# Changing a minibinder against a putative pterin-4-alpha-carbinolamine dehydratase

The target is a putative pterin-4-alpha-carbinolamine dehydratase from an Acidobacteriota bacterium, possibly just one domain of it.

Target sequence: MRIAVSRPIPREAPVTSATLPLRSNLSICSRVYAMEVTLYTKSDCPLCDDAKEAIHAAGLTAQEVDIDRDPELQRRFSNDVPVVFIDGVEAFRHHVAADDFKPFLLAAEKCIPCRGGVPPLKGKELKAIRDSLGSDWNVVNEHHLEKEFRFKDFAEALAFTNKVGAIAEAEGHHPDIYVAWGKVRITIWTHKIDGLTRSDFVLAAKIDRLLDTSARRT

Starting binder, 64 residues: SRDELLERLDRIDREGGRAMYQVYMALRKRLGKRDKKRLHREYVKAIREFNAAMRALEREARRL

Predicted starting complex, target first:
Amino acid sequence: MRIAVSRPIPREAPVTSATLPLRSNLSICSRVYAMEVTLYTKSDCPLCDDAKEAIHAAGLTAQEVDIDRDPELQRRFSNDVPVVFIDGVEAFRHHVAADDFKPFLLAAEKCIPCRGGVPPLKGKELKAIRDSLGSDWNVVNEHHLEKEFRFKDFAEALAFTNKVGAIAEAEGHHPDIYVAWGKVRITIWTHKIDGLTRSDFVLAAKIDRLLDTSARRT
Amino acid sequence: SRDELLERLDRIDREGGRAMYQVYMALRKRLGKRDKKRLHREYVKAIREFNAAMRALEREARRL
């Protein structure tokens, strides 16, 4: 289980859903999941202004919560703002840039079934989407993604595997999974084209979100 | 254990981030407008470097 670094343990936040802008939603409706973004902020806070600009530049809208209006929030966050929650989980504190949202935006996509007849991702296009993951997935021979996850014991490894399986079933896109004591290795590629598609990276991003502990601070 | 290292990293990240923020705010109060802009740029650079270092150490700990 991943423990959130430097962040309070999340709890259910009062959120207004932060989604893709309404105009873009009509062109891609049914293809993306909604993202709920909450920004804890205060007045006279240049770092908070930076966070607002980063959220906007990422194409997102956040519910802004002024901590100075609530003594409990001020006590909790006054030395930590800006603090950003995504889908009820603390994602960032102190600073955020627009590019920092890319792994979350990628994870919010739906895996699209391969149409066939399209070339696999290679070269610069492959590198760009790989960089958007913001984690240490290994790209092997421009053919598949691979990442190893370590756990305390076999029970935790198996539990993680079941969570990955649930994502795979919901998305209709399935990885190879190797499970051993304290270890899970996941391999992702699109069999229909014998290579990598955007959906492989979407699945990788969703799997990474399983490590974003939502309950560590509560 | 790995869980203990991750807990220690989480504490360092929280305490370090707060300490840097507190120093930034103390310095900001003493500066004029032009110097506040320079301080802001330096703080953003410092906190991004700190965050990157903490993520790198977390990745290493998770490999254990």

The binder's two helices face a site that includes the target's nonpolar Pro46 and Leu47, a loop bearing Asn79 and Asp80, and the stretch from Arg93 to His95. Every structure and outcome here is computed, and none comes from an assay. Each variant is made from and compared with the template, the best design so far.

## Lysine in place of Arg2, leucine in place of Arg18

Does the binder attach better after these two changes? No, it is predicted to attach about as before, so the template stays. Position 2 lets go of target Arg150 and Phe151, and position 18 loses its salt bridge to target Asp80. The binder shifts, and its Tyr21 finds target Asp80, Val81 and His94, which may compensate.

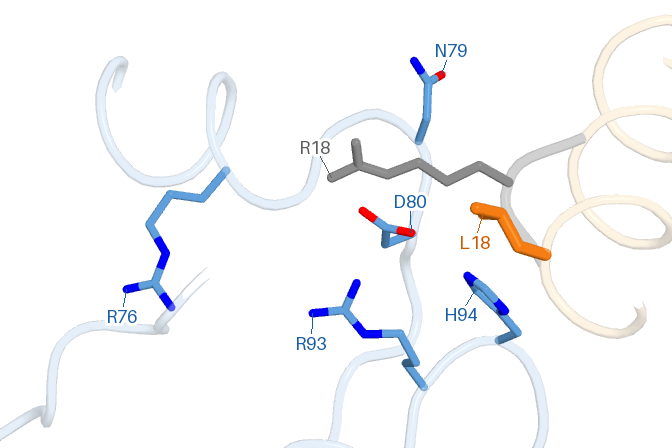
Leucine (orange) in place of Arg18 (gray), with target residues including Asn79, Asp80 and His94 (blue). Here and below, any dashes link polar atoms that lie close in one sampled model; the text follows the consensus of the predictions, so the two can differ.

## Glutamine in place of Asn51

Is glutamine here a favourable change? Yes, it is predicted to be, and this variant becomes the template. Asn51 only grazes target Arg93, whereas glutamine, one carbon longer, hydrogen-bonds to its backbone. That reach probably explains the gain, even though binder Arg48 loses a hydrogen bond to target His95.

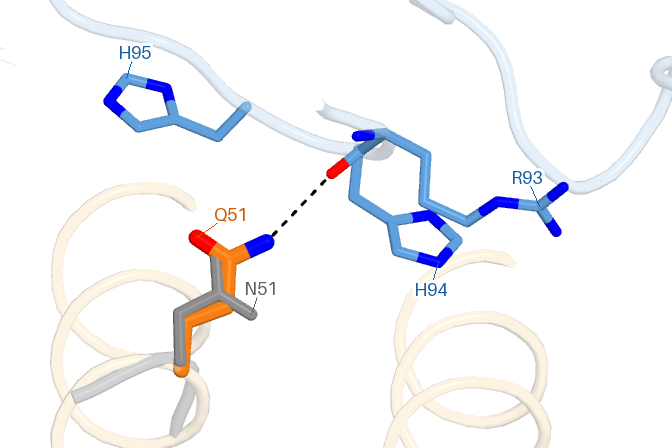
Glutamine in place of Asn51, with target Arg93, His94 and His95.

## Methionine in place of His40

Does this change do anything to binding? Not really: it is neutral in the prediction and is not kept. Methionine rests against target Pro46 and Leu47 as histidine does, but gives up the hydrogen bond to Asp50. Binder Arg48 regains its bond to target His95, perhaps balancing the loss.

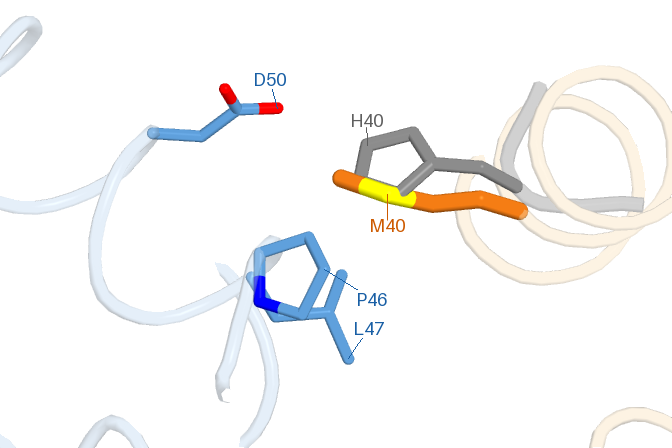
Methionine in place of His40, with target Pro46, Leu47 and Asp50.

## Aspartate in place of Glu58

Does a shorter acid make the binder hold better? No, the modelled hold is much the same, and the template stands. Neither side chain makes lasting contact with the target. Binder Arg14 loses a salt bridge to target Glu90, at no evident cost.

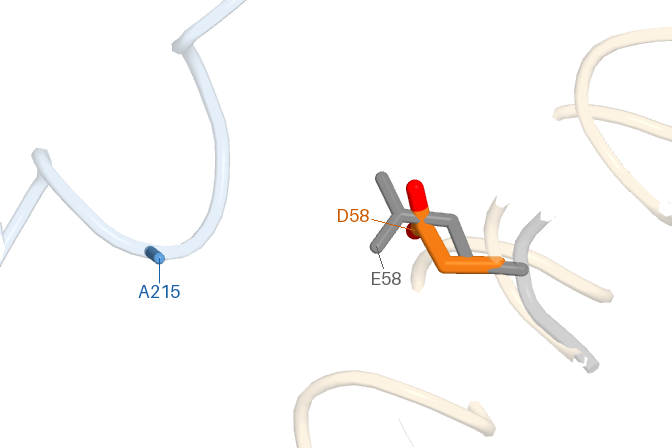
Aspartate in place of Glu58, with target Ala215.

## Threonine in place of Gly17

Is threonine favourable here? No, predicted binding is far worse, so glycine stays. Glycine just brushes target His94, while threonine presses against it. Binder Arg14, Tyr21 and Gln22 lose their respective links to target Glu90, Lys42 and Asn79, suggesting that the branched side chain wedges the surfaces apart.

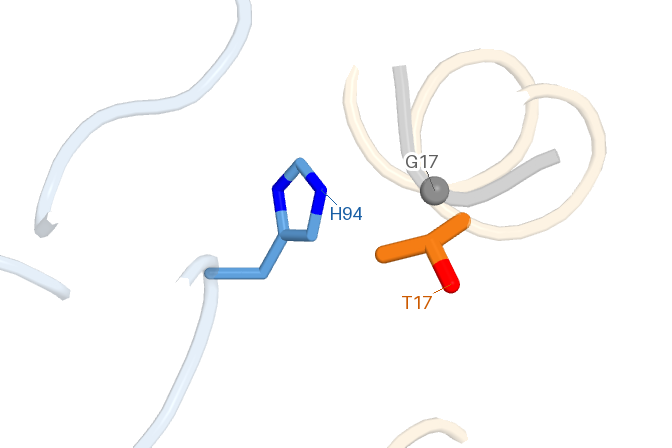
Threonine in place of Gly17, with target His94.

## Alanine in place of Arg34

Does trimming this arginine affect binding at all? Not appreciably, by the prediction, and the template is unchanged. Neither residue engages the target, so there seems little to lose.

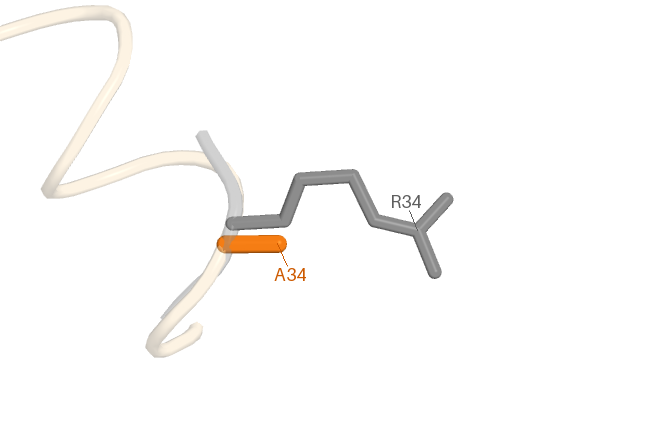
Alanine in place of Arg34, with no target residue near enough to show.

## Methionine in place of Gln22, glutamate in place of Asp35

Would you expect better attachment from this pair? It is computed to be about as before, and neither change is kept. Methionine lies against target Asn79 just as glutamine does, so that contact apparently needs no amide. Position 35 has no stable target partner either way.

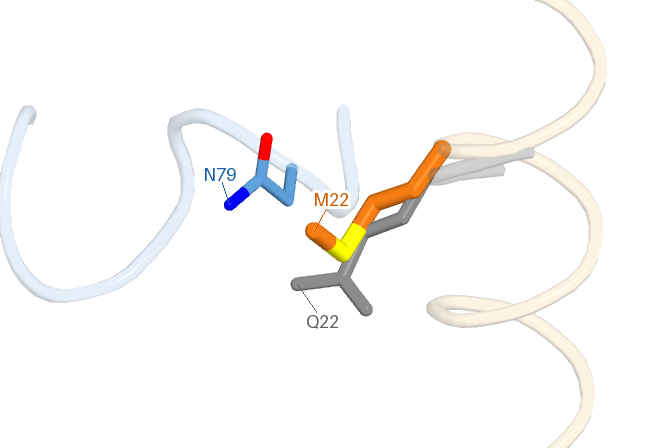
Methionine in place of Gln22, with target Asn79.

## Glycine in place of Glu58

Is removing this side chain favourable? It is predicted to be neither helpful nor harmful, and Glu58 remains. Neither residue holds on to the target. The salt bridge from binder Arg63 to target Asp136 disappears, which suggests it is dispensable.

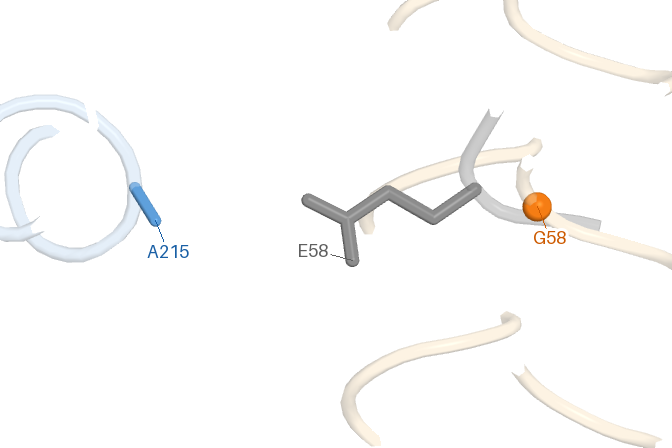
Glycine in place of Glu58, with target Ala215.

## Leucine in place of Tyr24, isoleucine in place of Arg63

Do these changes do anything to binding? Yes, they greatly weaken it in the model, and both are dropped. Leucine loses the tyrosine's contact with target Leu47, while position 63 trades its bridge to target Asp136 for packing against Arg150. Binder Tyr21 also loses its hydrogen bond to target Lys42, and binder Arg28 its salt bridge to target Asp44. Since the Asp136 bridge has gone harmlessly before, position 24 is the likelier cause, though it is not tested alone.

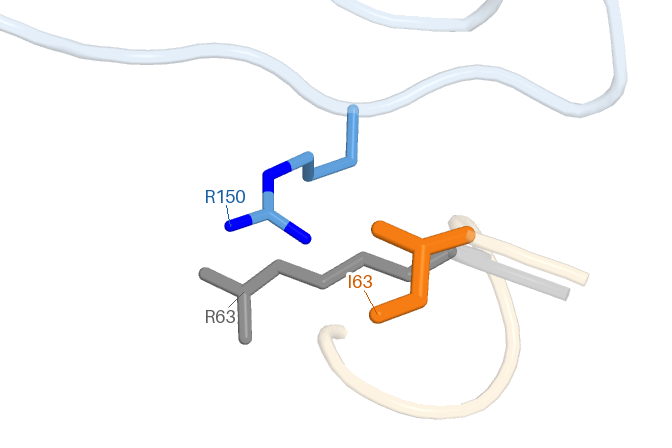
Isoleucine in place of Arg63, with target Arg150 and the old binder overlaid on the new pose.

## Arginine in place of Leu6, phenylalanine in place of Arg18

Does the binder attach better with these two? No, it is predicted to attach far less well, and the template stays. Phenylalanine keeps the contact with target Asn79 but cannot form a salt bridge to Asp80. Binder Tyr21 and Gln22 lose their links to target Lys42 and Asn79, although binder Gln51 gains a bond to the target's His95 backbone. Position 6 makes no lasting target contact, but a charge there might disturb the binder's own packing, so either change could be responsible.

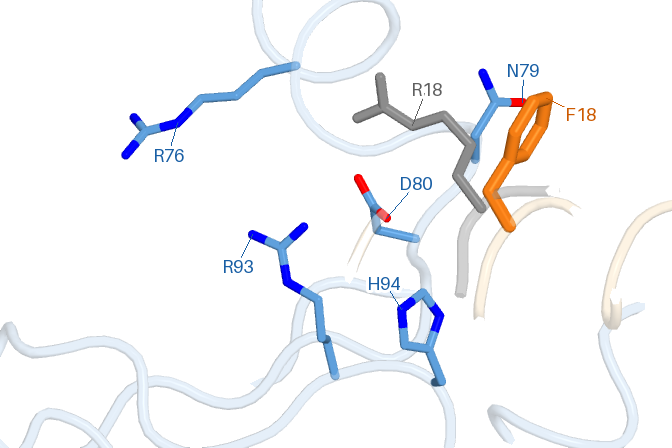
Phenylalanine in place of Arg18, with target Asn79, Asp80 and Arg93 among the residues shown.

## Tryptophan in place of Ile47

Is a large aromatic ring favourable here? No, it is modelled as strongly unfavourable and is discarded. Isoleucine nestles against target His94 and His95, while tryptophan keeps only His95. The binder shifts, probably to accommodate the bulk. Its Tyr21 gains contacts with target Asp80 and Val81, but its Arg14 and Arg18 part from target Glu90 and Asn79.

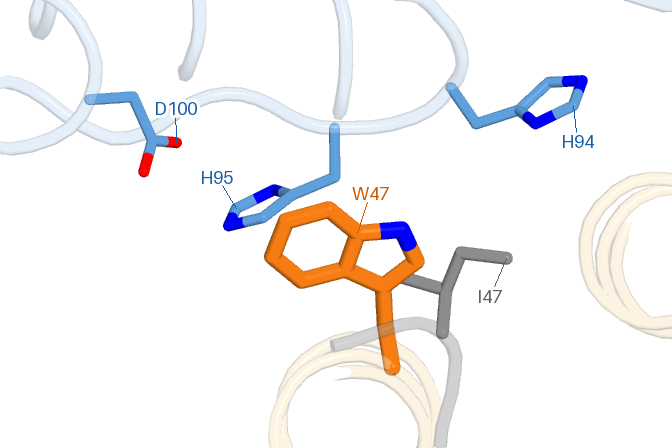
Tryptophan in place of Ile47, with target His94, His95 and Asp100.

## Glutamate in place of Gln51

Does exchanging the amide for an acid matter? Yes, it weakens predicted binding, so glutamine stays. The hydrogen bond to the target's Arg93 backbone gives way to a glancing contact with His94, plausibly because glutamate cannot donate a hydrogen bond. Binder Arg48 regains its bond to target His95, but binder Tyr21 loses its bond to target Lys42.

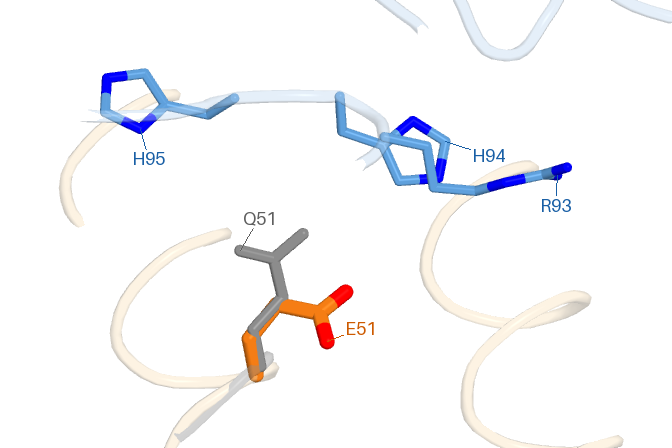
Glutamate in place of Gln51, with target Arg93, His94 and His95.

## Aspartate in place of Glu7, arginine in place of Tyr43

Is attachment better after this pair? No, it is expected to be far poorer, and neither is kept. Position 7 goes from no stable contact to skimming target Arg216. Arginine still meets target Leu47, and binder Ile47 joins it, but binder Tyr21 and Tyr24 come away from that leucine, and Gln22 from target Asn79. A charge in this nonpolar cluster is a plausible cause, though the pairing leaves that unproven.

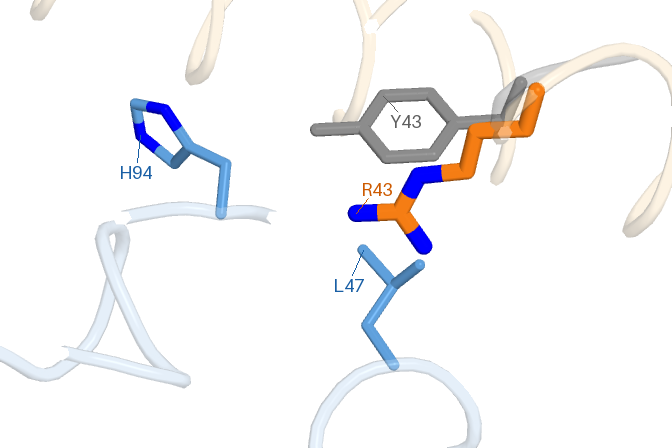
Arginine in place of Tyr43, with target Leu47 and His94.

## Tyrosine in place of Asp10

Is tyrosine a favourable change here? The prediction is neutral, and the template stands. Both residues lie against target Arg216. Binder Glu58 gains a salt bridge to that arginine while binder Arg14 loses its bridge to target Glu90, perhaps an even trade.

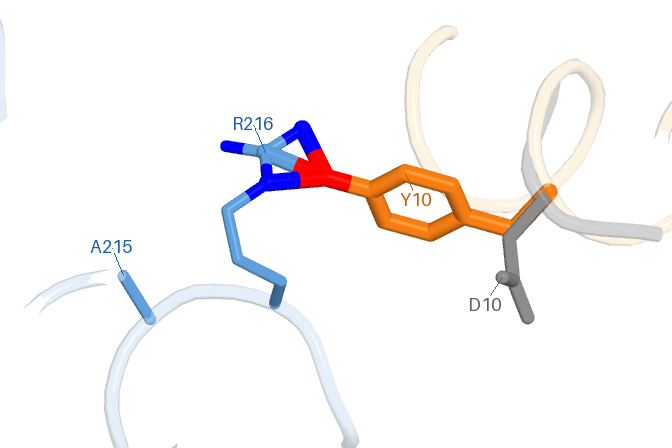
Tyrosine in place of Asp10, with target Ala215 and Arg216.

## Tryptophan in place of Arg14

Does this change alter binding? Yes, computed binding is much weaker, so arginine stays. Arginine pairs with target Glu90, despite the nearby positive charges of target Arg93 and Arg216. Tryptophan instead leans on Arg93, and binder Tyr21 loses its bond to target Lys42. Neutral variants also lose the Glu90 bridge, so the ring's bulk may matter more than the missing bridge.

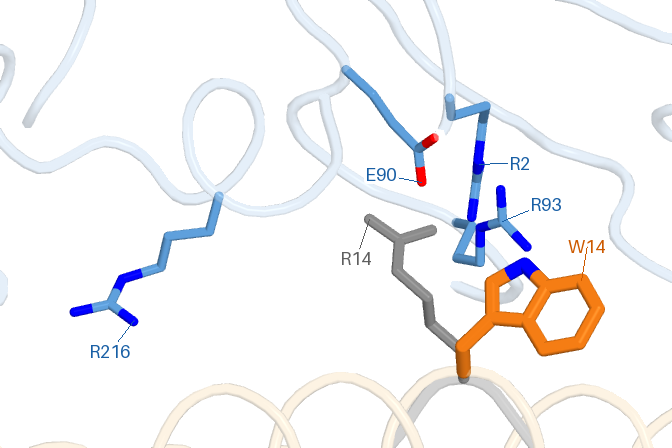
Tryptophan in place of Arg14, with target Glu90, Arg93 and Arg216 among the residues shown.

## Glutamate in place of Met25, phenylalanine in place of Tyr43

Does the binder attach better with these changes? Yes, it is predicted to, and both enter the template. Met25 has no stable target contact, while glutamate lightly touches target Lys42, possibly adding charge attraction. Phenylalanine keeps the packing against target Leu47 without tyrosine's hydroxyl. Binder Arg28 and Arg48 gain hydrogen bonds to the target's Asp44 backbone and His95, respectively, while binder Ile47 slips off that histidine. Neither change can take the credit alone.

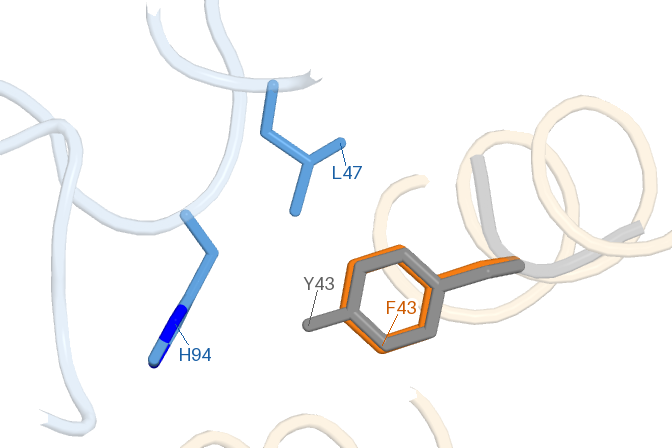
Phenylalanine in place of Tyr43, with target Leu47 and His94.

## Threonine in place of Val23

Is a polar residue of similar shape favourable? It is modelled as neutral and is not kept. Neither side chain engages the target, and binder Arg2 loses its contact with target Phe151 without apparent penalty.

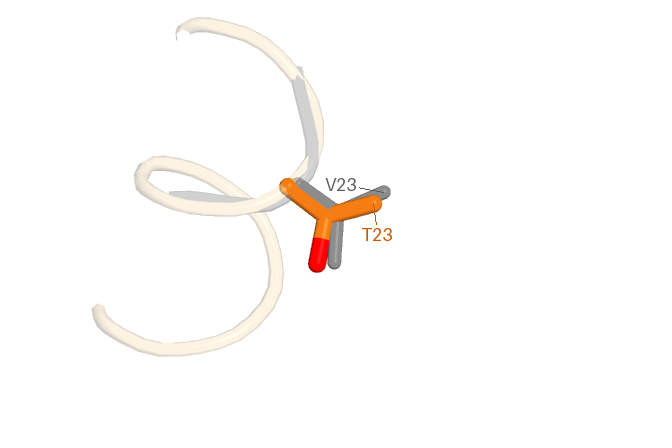
Threonine in place of Val23, with no target residue near enough to show.

## What the target wants from a binder

The best design carries glutamine in place of Asn51, glutamate in place of Met25 and phenylalanine in place of Tyr43. It is predicted to bind far better than the start, with a confidently modelled interface.

Final sequence: SRDELLERLDRIDREGGRAMYQVYEALRKRLGKRDKKRLHREFVKAIREFQAAMRALEREARRL

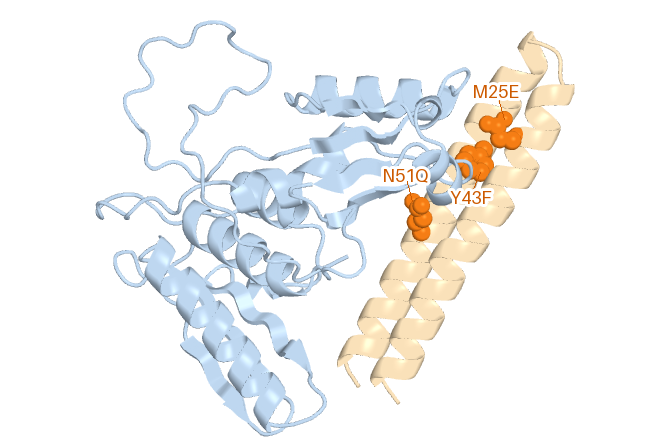
The final complex, with the target pale blue, the binder pale orange and the changed side chains as orange spheres.

The predictions favour an aromatic cluster of binder Tyr21, Tyr24 and Phe43 around target Leu47, and a hydrogen-bond donor at position 51 long enough to reach the target's Arg93 backbone. Beside target His94, they prefer glycine at 17 and a modest nonpolar residue at 47. Binder Tyr21's bond to target Lys42 vanishes in many of the poorer variants, so it looks worth preserving, and an acid at 25 may suit the same lysine.

Binder arginines 14, 18, 28, 48 and 63 pair with target Glu90, Asp80, Asp44, Asp100 and Asp136, although the bridges from 14, 18 and 63 can each be lost without a net predicted cost. Positions 10, 22, 23, 34, 35, 40 and 58 tolerate the changes tried. The predictions argue against added bulk at 14, 17 and 47 and an acid at 51. Less certainly, because these come paired with other changes, they also argue against phenylalanine at 18, leucine at 24 and arginine at 43.